# Editing a nanobody against a bacterial PD(D/E)XK endonuclease domain

The starting design was a 117-residue nanobody, and its target was a bacterial PD(D/E)XK endonuclease domain-containing protein, possibly just one domain of it. Nobody measured binding here: every structure and outcome came from computational prediction.

Target sequence: MYHHTKNKGDVGVGFVIADLMSKGIHVCLPISEHLPFDLIAVYPEGRLSRLSVKYRSVTKGRIEVGFKSTYSTSKGISVVPIDKYMVDAIAIYCPDTKEVYYVDHHKFNTSVILRIDPPMNNQTKGVNFARNFRDPFDL

Starting nanobody: QVQLQESGGGLVQAGGSLRLSCAASGSTSGINFMGWYRQAPGKQRELVAVIVDGEINYADSVKGRFTISRDNAKNTVYLQMDSLRPEDTAVYYCNALNLSGLRGLYWGQGTQVTVSS

Backbone model:
């Protein structure tokens, strides 16, 4: 059965793979469906990064990224925090910007907000601008 | 399992057009990603265009000039290349990704596009 939620997850993974490969980073895909990450990035120097992929739209000039995993069980939907030591980073595909963003979630608590638009009051202190998260080599 | 065959490359003058085709054969059910990459001599492979479950993205260098499309009935992806420039000269590779069933990433052998001034 075709589901919209699975499509968005697969679309996100597809675009993250395309972005990584366009930047000279190779990809390994797990055969197992129960790992806490969706792919492994293989950097040119040999470093591996286990990535969890998110599909997130812009809402009110920002991308809101919660560090949570959702999965189905026989008893319904389960939501758990992303495993901080089994997952090296989070990659976010945004369909509105058509860009991939890369976040080291260990540098934040439970979420991050990536700002697309400038704040209305010109405040930039403490603001995470999305354009600064586009380089997977910064991970 | 999946084999990709590119065609449509060749020599064309700047400002001209070419249409690349990539036919997928074998176990093609479950392919949700098809796209085009290119590689010029001495350079890294770069994304040109990709379709993932109906969503399309283009490299900035080709936006407005190249159009990707997919015919699911023929298991074929196309790249219409208009307003060609010498810097578009490269080997163009088709690829496909299955994220369902038997997961895999597949590449074609490539087709040469040469744009002369």
């Amino acid at each position: 059965m075709y589901h919209h939620t699975k499509n968005k997850g697969d679309v996100g993974v597809g675009f993250v793979i395309a972005d990584l490969m366009s930047k000279g980073i190779h990809v390994c895909l797990p055969i197992s469906e129960h790992l806490p990450f969706d792919l492994i990035a293989v950097y040119p120097e040999g470093r591996l990064s286990r990535l969890s992929v998110k599909y997130r739209s812009v809402t009110k000039g920002r991308i809101e990224v919660g560090f949570k995993s959702t999965y189905s069980t026989s008893k319904g939907i389960s939501v758990v925090p992303i495993d901080k030591y089994m997952v090296d980073a989070i990659a976010i595909y945004c369909p509105d910007t058509k860009e991939v963003y890369y976040v080291d979630h260990h540098k934040f608590n439970t979420s991050v907000i990536l700002r697309i638009d400038p704040p209305m009051n010109n405040q930039t202190k403490g603001v995470n601008f999305a354009r600064n998260f586009r380089d997977p080599f910064d991970l | 399992q999946v084999q990709l065959q590119e065609s449509g490359g060749g020599l064309v003058q700047a400002g001209g057009s070419l249409r690349l085709s990539c036919a997928a054969s074998g176990s093609t059910s479950g392919i949700n990603f098809m796209g085009w990459y290119r590689q010029a001599p001495g350079k890294q492979r770069e994304l040109v265009a990709v379709i993932v479950d109906g969503e399309i993205n283009y490299a900035d260098s080709v936006k407005g000039r190249f159009t990707i499309s997919r015919d699911n009935a023929k298991n074929t992806v196309y790249l219409q290349m208009d307003s060609l420039r010498p810097e578009d000269t490269a080997v163009y590779y088709c690829n496909a990704l299955n994220l369902s069933g038997l997961r895999g990433l597949y590449w074609g052998q490539g087709t040469q596009v040469t744009v002369s001034s």

Numbering runs sequentially along each chain, with no antibody scheme.

The nanobody lay along a target helix. From CDR2, V50, V52, D53, E55 and N57 covered the target's V11, G14 and F15, while I56 and N57 hydrogen-bonded to its K98. CDR1's F33 and the framework's Y37, L47 and W107 gathered around target A18 and M21. In CDR3, L99 met target D10 and V13, L105 met M21, and R103 reached the backbone of P30.

Each mutant was made from the best design so far, the parent sequence, and compared with it. Edits always refer to the nanobody.

## 1. D53E+N95D

D53 in CDR2 rested on target V11, close to the like-charged D10, while N95 at the base of CDR3 grazed target M21. The pair worsened predicted binding and was dropped.

No reliable pose emerged. Glutamate kept a negative charge near D10 and aspartate added one beside a greasy methionine, so either could have been responsible.

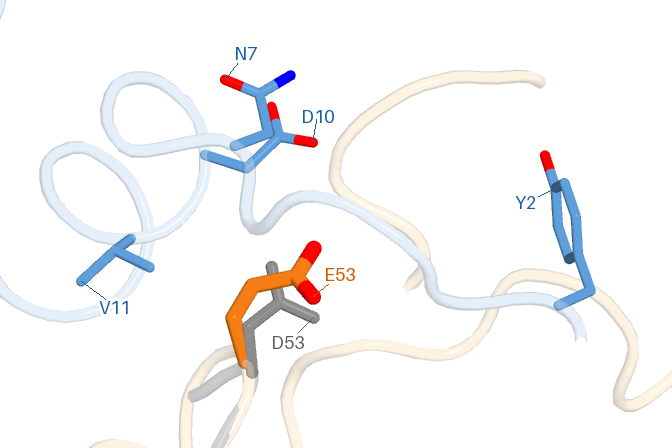
D53E near target D10 and V11, with the old side chain gray, the new one orange and target residues blue. In every panel, a dashed line is a polar contact in that particular model; only those that persist from model to model count as bonds in the text.

## 2. E55V+R103L

E55 in CDR2 touched target V11, F15 and Y55, hydrogen-bonding to the tyrosine, and R103 in CDR3 bonded to the backbone of target P30. The predicted effect was strongly unfavorable, so the parent sequence stayed.

The complex could not be placed with confidence. Neither new side chain can form hydrogen bonds, but this mutant could not show which loss mattered.

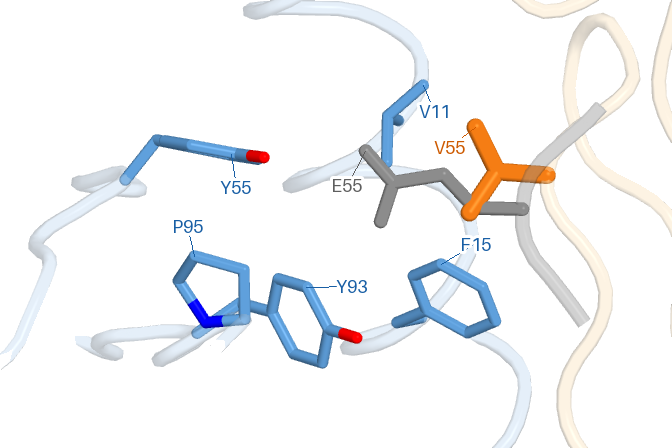
E55V beside target V11, F15 and Y55.

## 3. L105F

L105 in CDR3 leaned on target M21. With phenylalanine there, the nanobody was predicted to bind about as before, and the edit was not kept.

The ring found no consistent partner, and L99 lost touch with target V13. Extra bulk apparently bought nothing.

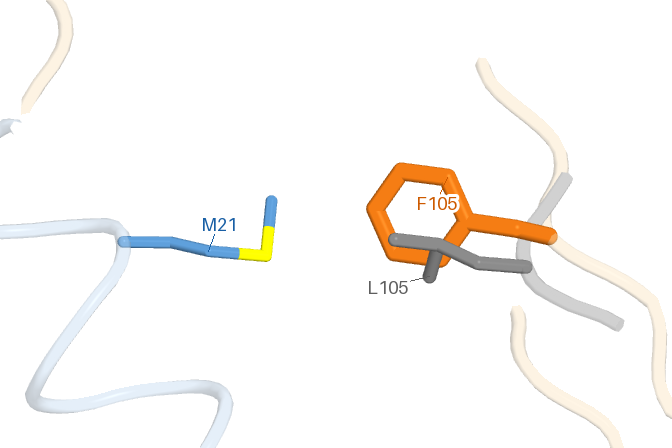
L105F next to target M21.

## 4. F33A+D53Q

F33 in CDR1 covered target G14 and A18, and D53 still sat on V11 near the target's acidic D10. This combination improved predicted binding and became the parent sequence.

A33 made no lasting contact, while Q53 stayed on V11. The nanobody's N32 gained a hydrogen bond to the backbone of target D10, and L105 reached target I17. Removing the charge may have eased repulsion, and removing the ring may have let the helix settle closer, but the two were not tested separately.

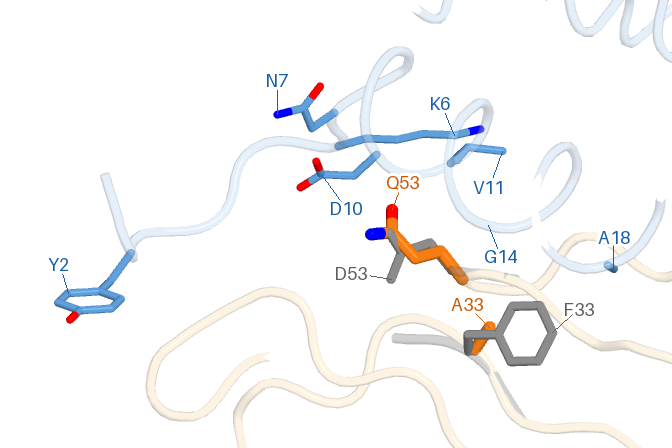
F33A+D53Q along target D10, V11, G14 and A18.

## 5. V52S

V52 in CDR2 nestled against target V11, G14 and F15. Serine's effect on predicted binding was severely unfavorable, and valine was retained.

No dependable pose remained. Glycine leaves a shallow hollow on a helix, flanked here by hydrophobic side chains. Valine probably filled it in a way that small, polar serine could not.

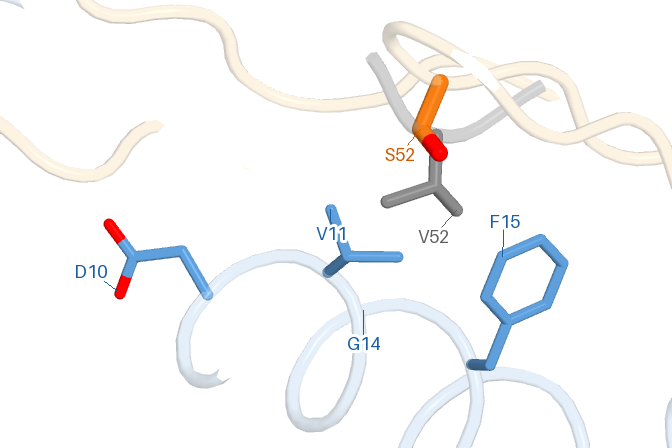
V52S, laid onto the parent sequence's pose, with target V11, G14 and F15.

## 6. R103Y

R103 hydrogen-bonded to the backbone of target P30. With tyrosine in its place, the nanobody was expected to bind far more loosely, so the edit was discarded.

Again the pose was uncertain. Arginine's long, flexible side chain is good at reaching backbone carbonyls, which a rigid ring may have been unable to do. The result also made R103L a suspect in mutant 2.

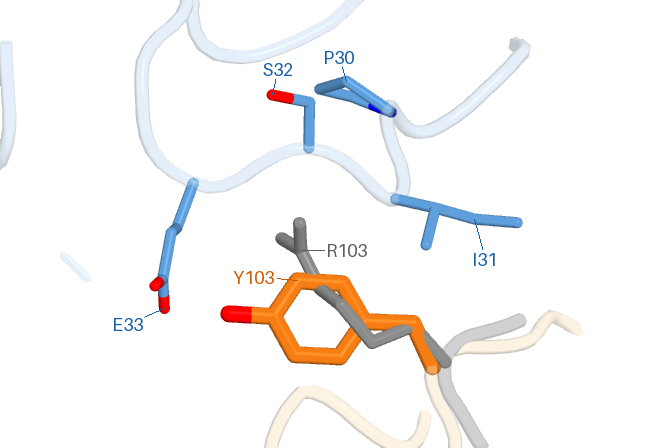
R103Y by target P30, I31, S32 and E33.

## 7. Q53D+G104R

Q53 lay on target V11, and G104 in CDR3 just brushed target L29. These edits weakened predicted binding and were set aside.

D53 and R104 kept those same contacts, but N32's bond to target D10 and L105's contact with target I17 vanished. Both had arrived in mutant 4, which fits the idea that an acid at 53 was unwelcome, although R104 may have contributed.

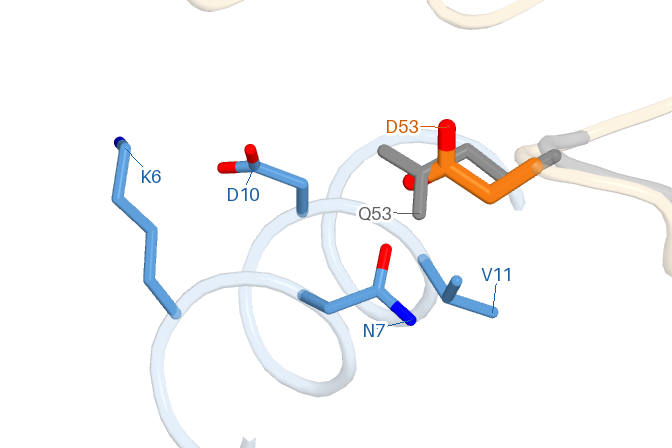
Q53D near target N7, D10 and V11.

## 8. L99I+S100T

In CDR3, L99 rested against target D10 and V13, while S100 had no regular partner. The predicted effect was essentially nil, and the parent sequence stood.

I99 held D10 but lost V13, and T100 skimmed target K6 and D10. Both swaps preserved the side chain's character, which may explain the tolerance.

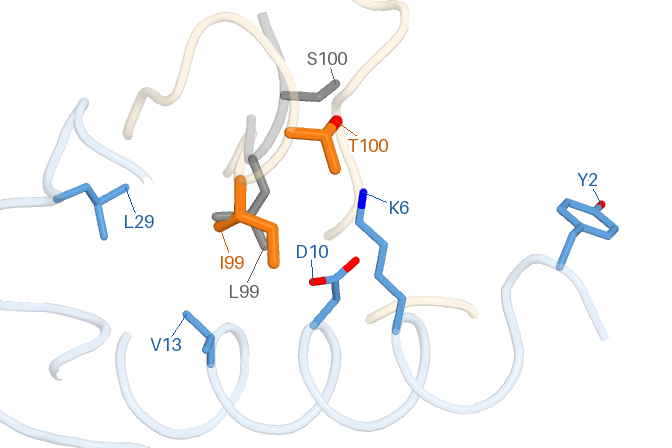
L99I+S100T facing target K6, D10 and V13.

## 9. N32D+G104P

N32 in CDR1 bonded to the backbone of target D10, and G104 lightly touched target L29. In this mutant the nanobody was predicted to bind more loosely, and neither edit was kept.

D32 lost the bond, as might be expected when an amide donor becomes an acid. P104 pressed on L29, but R103, L105 and W107 let go of target P30, I17 and M21, respectively. Proline may have distorted CDR3, though the blame could be shared.

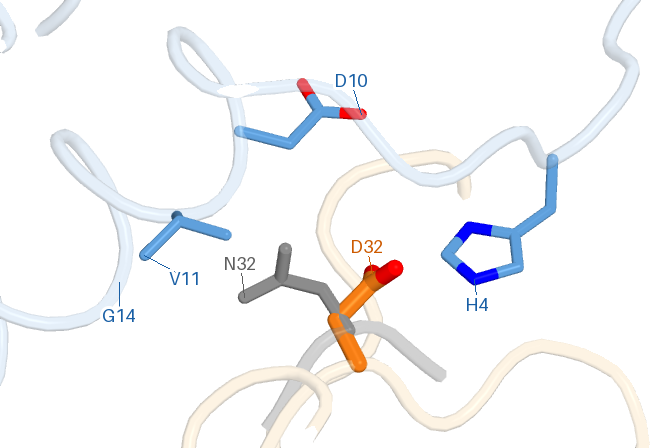
N32D near target D10, V11 and G14.

## 10. S100T+G104Y

S100 made no stable contact, and G104 sat at the edge of target L29. Together the edits lowered predicted affinity, leaving the parent sequence in place.

Neither new residue engaged the target. The hydrogen bonds from N32 and R103 disappeared, as did L105's contact with target I17. Glycine allows backbone shapes that other residues resist, and the loop may have needed one.

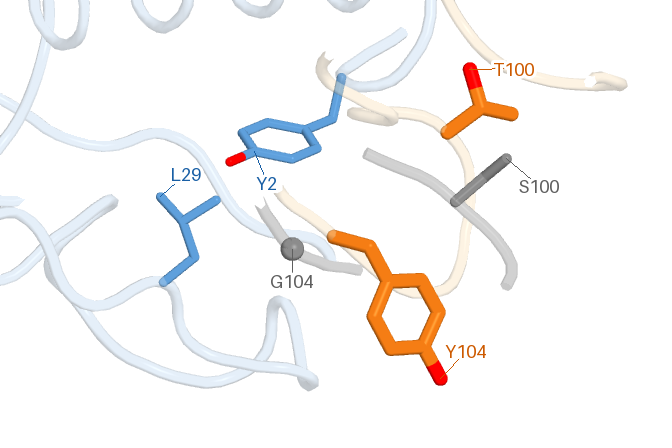
S100T+G104Y with target Y2 and L29.

## 11. G104L+L105P

G104 grazed target L29, and its neighbor L105 sat on target I17 and M21. The computed effect on binding was highly unfavorable, and the mutant went no further.

It had no trustworthy pose. Losing a flexible glycine and replacing a contacting leucine with proline plausibly disrupted both loop shape and packing.

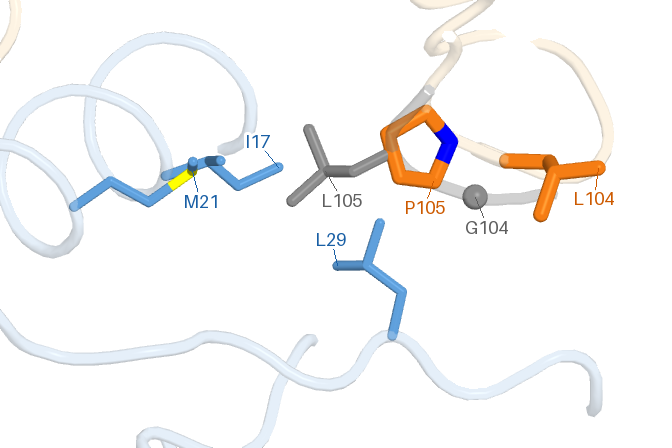
G104L+L105P opposite target I17, M21 and L29.

## 12. G104K+L105P

The same two residues, facing target L29, I17 and M21, became lysine and proline. This version was predicted to bind more weakly than the parent sequence and was also dropped.

Neither K104 nor P105 held the target, and CDR3 appeared to shift. R103 traded target P30 for a salt bridge with D10, S100 bonded to D10, and L99 reached target G14. These gains evidently did not offset the losses, which included N32's bond and L97's contact with target I17.

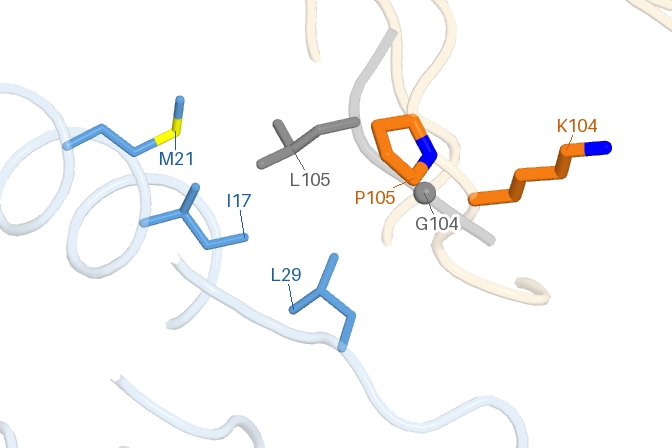
G104K+L105P opposite target I17, M21 and L29.

## 13. S100T

S100, which had no consistent target contact, was now edited alone. Threonine left predicted binding about where it was and was not carried forward.

T100 likewise found no steady partner. That pointed to G104Y as the likelier cause of the decline in mutant 10.

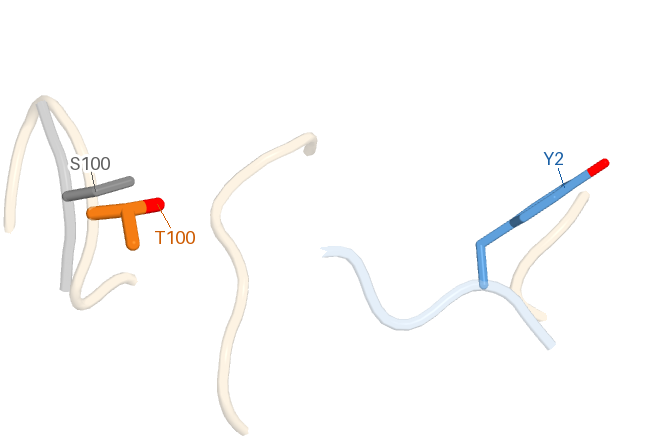
S100T with target Y2.

## 14. E55I+L102R

E55 lay against target F15 and hydrogen-bonded to target Y55, while L102 in CDR3 had no settled contact. The predicted effect was favorable, and this mutant became the parent sequence.

I55 gave up the bond but packed against both V11 and F15, a hydrophobic patch that plausibly suited it. R102 stayed clear of the target, though an indirect contribution cannot be excluded. The similar E55V had fared badly in mutant 2, perhaps because R103L came with it.

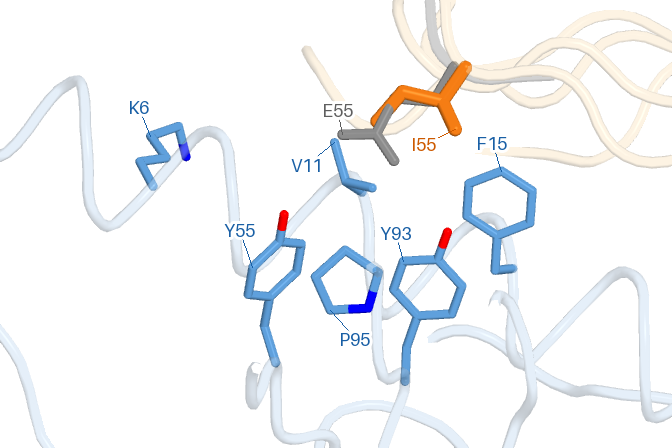
E55I among target V11, F15 and Y55.

## 15. I56Q+N57W

In CDR2, I56 by now only brushed target K98, and N57 rested on target F15. With both edited, the nanobody was expected to bind less tightly, so they were left as they were.

Q56 still skimmed K98, W57 made only glancing contact with F15 and K98, and I55 lost target V11. Tryptophan may have been too large to sit well, but its effect was not isolated.

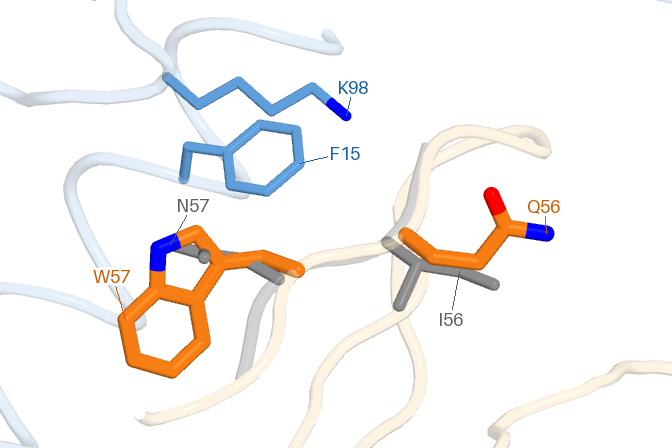
I56Q+N57W beside target F15 and K98.

## 16. L105I

L105 contacted target I17 and M21. Isoleucine strengthened predicted binding and joined the parent sequence.

I105 kept M21 and exchanged I17 for target V27 and L29. The nanobody's Y37 gained target S22, while L99 lost D10. Isoleucine is leucine's size but branches nearer the backbone, so shape probably mattered, with this side chain fitting a patch that phenylalanine and proline had missed.

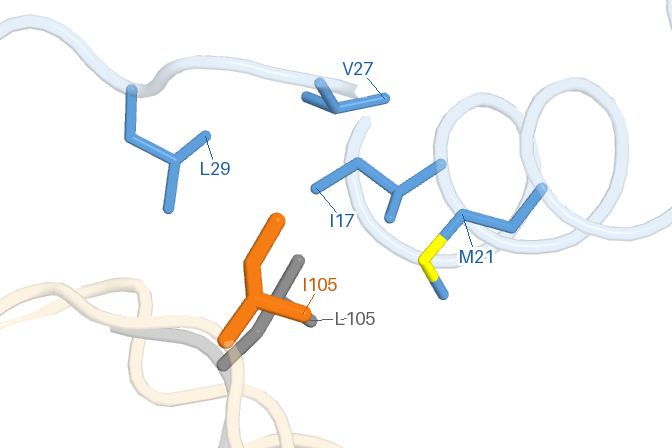
L105I among target I17, M21, V27 and L29.

## 17. L99P

L99 rested on target V13. Proline's predicted effect on binding was sharply unfavorable, and leucine stayed.

P99 touched target D10 instead, and N32 regained its bond to that residue's backbone. Those contacts hardly explain so large a drop. Since I99 had lost V13 at little cost, proline's constraint on the backbone was the likelier cause.

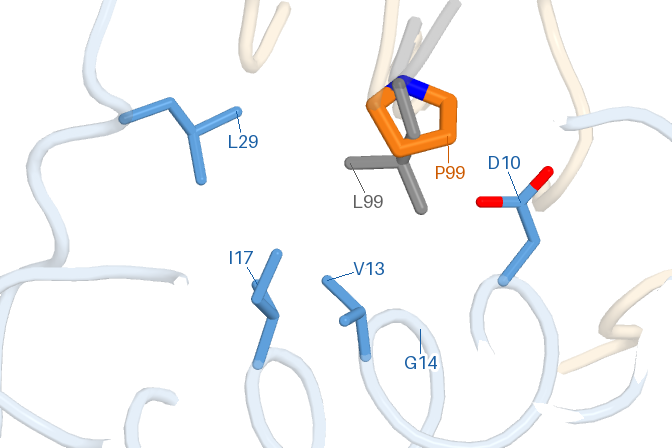
L99P near target D10 and V13.

## The final design

The best design was mutant 16, carrying F33A+D53Q+E55I+L102R+L105I. It had a confidently modelled interface and far better predicted binding than the start.

Final nanobody: QVQLQESGGGLVQAGGSLRLSCAASGSTSGINAMGWYRQAPGKQRELVAVIVQGIINYADSVKGRFTISRDNAKNTVYLQMDSLRPEDTAVYYCNALNLSGRRGIYWGQGTQVTVSS

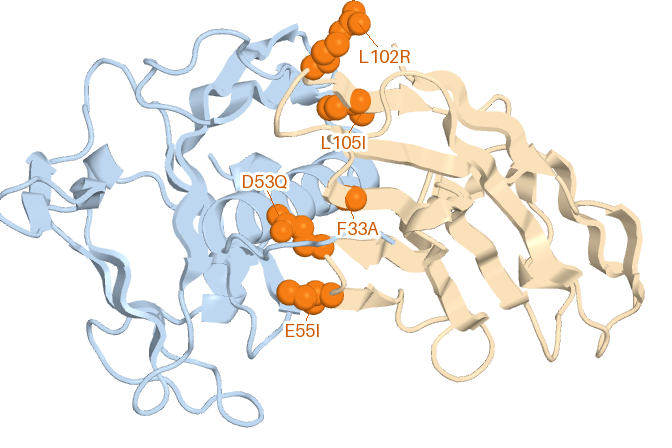
The final complex, with the target pale blue, the nanobody pale orange and side chains that differ from the start as orange spheres.

## What this target wants

The predictions favor hydrophobic cover along the target's helix. At its V11, G14 and F15, that means the nanobody's V52, supported by V50, I55 and N57. L97 and L99 cover target G14, I17 and V13. At the far end, Y37 and W107 meet target M21, while isoleucine at 105 spans M21, V27 and L29.

Around that core, they favor arginine at 103 to reach the backbone of target P30, and neutral glutamine at 53, which in the final model bonded to the backbone of target N7. Glycine at 104 and a small residue at 33 also belong to the favored design, although these, like Q53 and I55, were judged only through paired edits. Position 100 accepted either serine or threonine.

The predictions argue against serine at 52, tyrosine at 103 and proline at 99. Less directly, they warn against acids at 32 or 53 near target D10, tryptophan at 57, proline at 105 and any of the tested replacements for G104.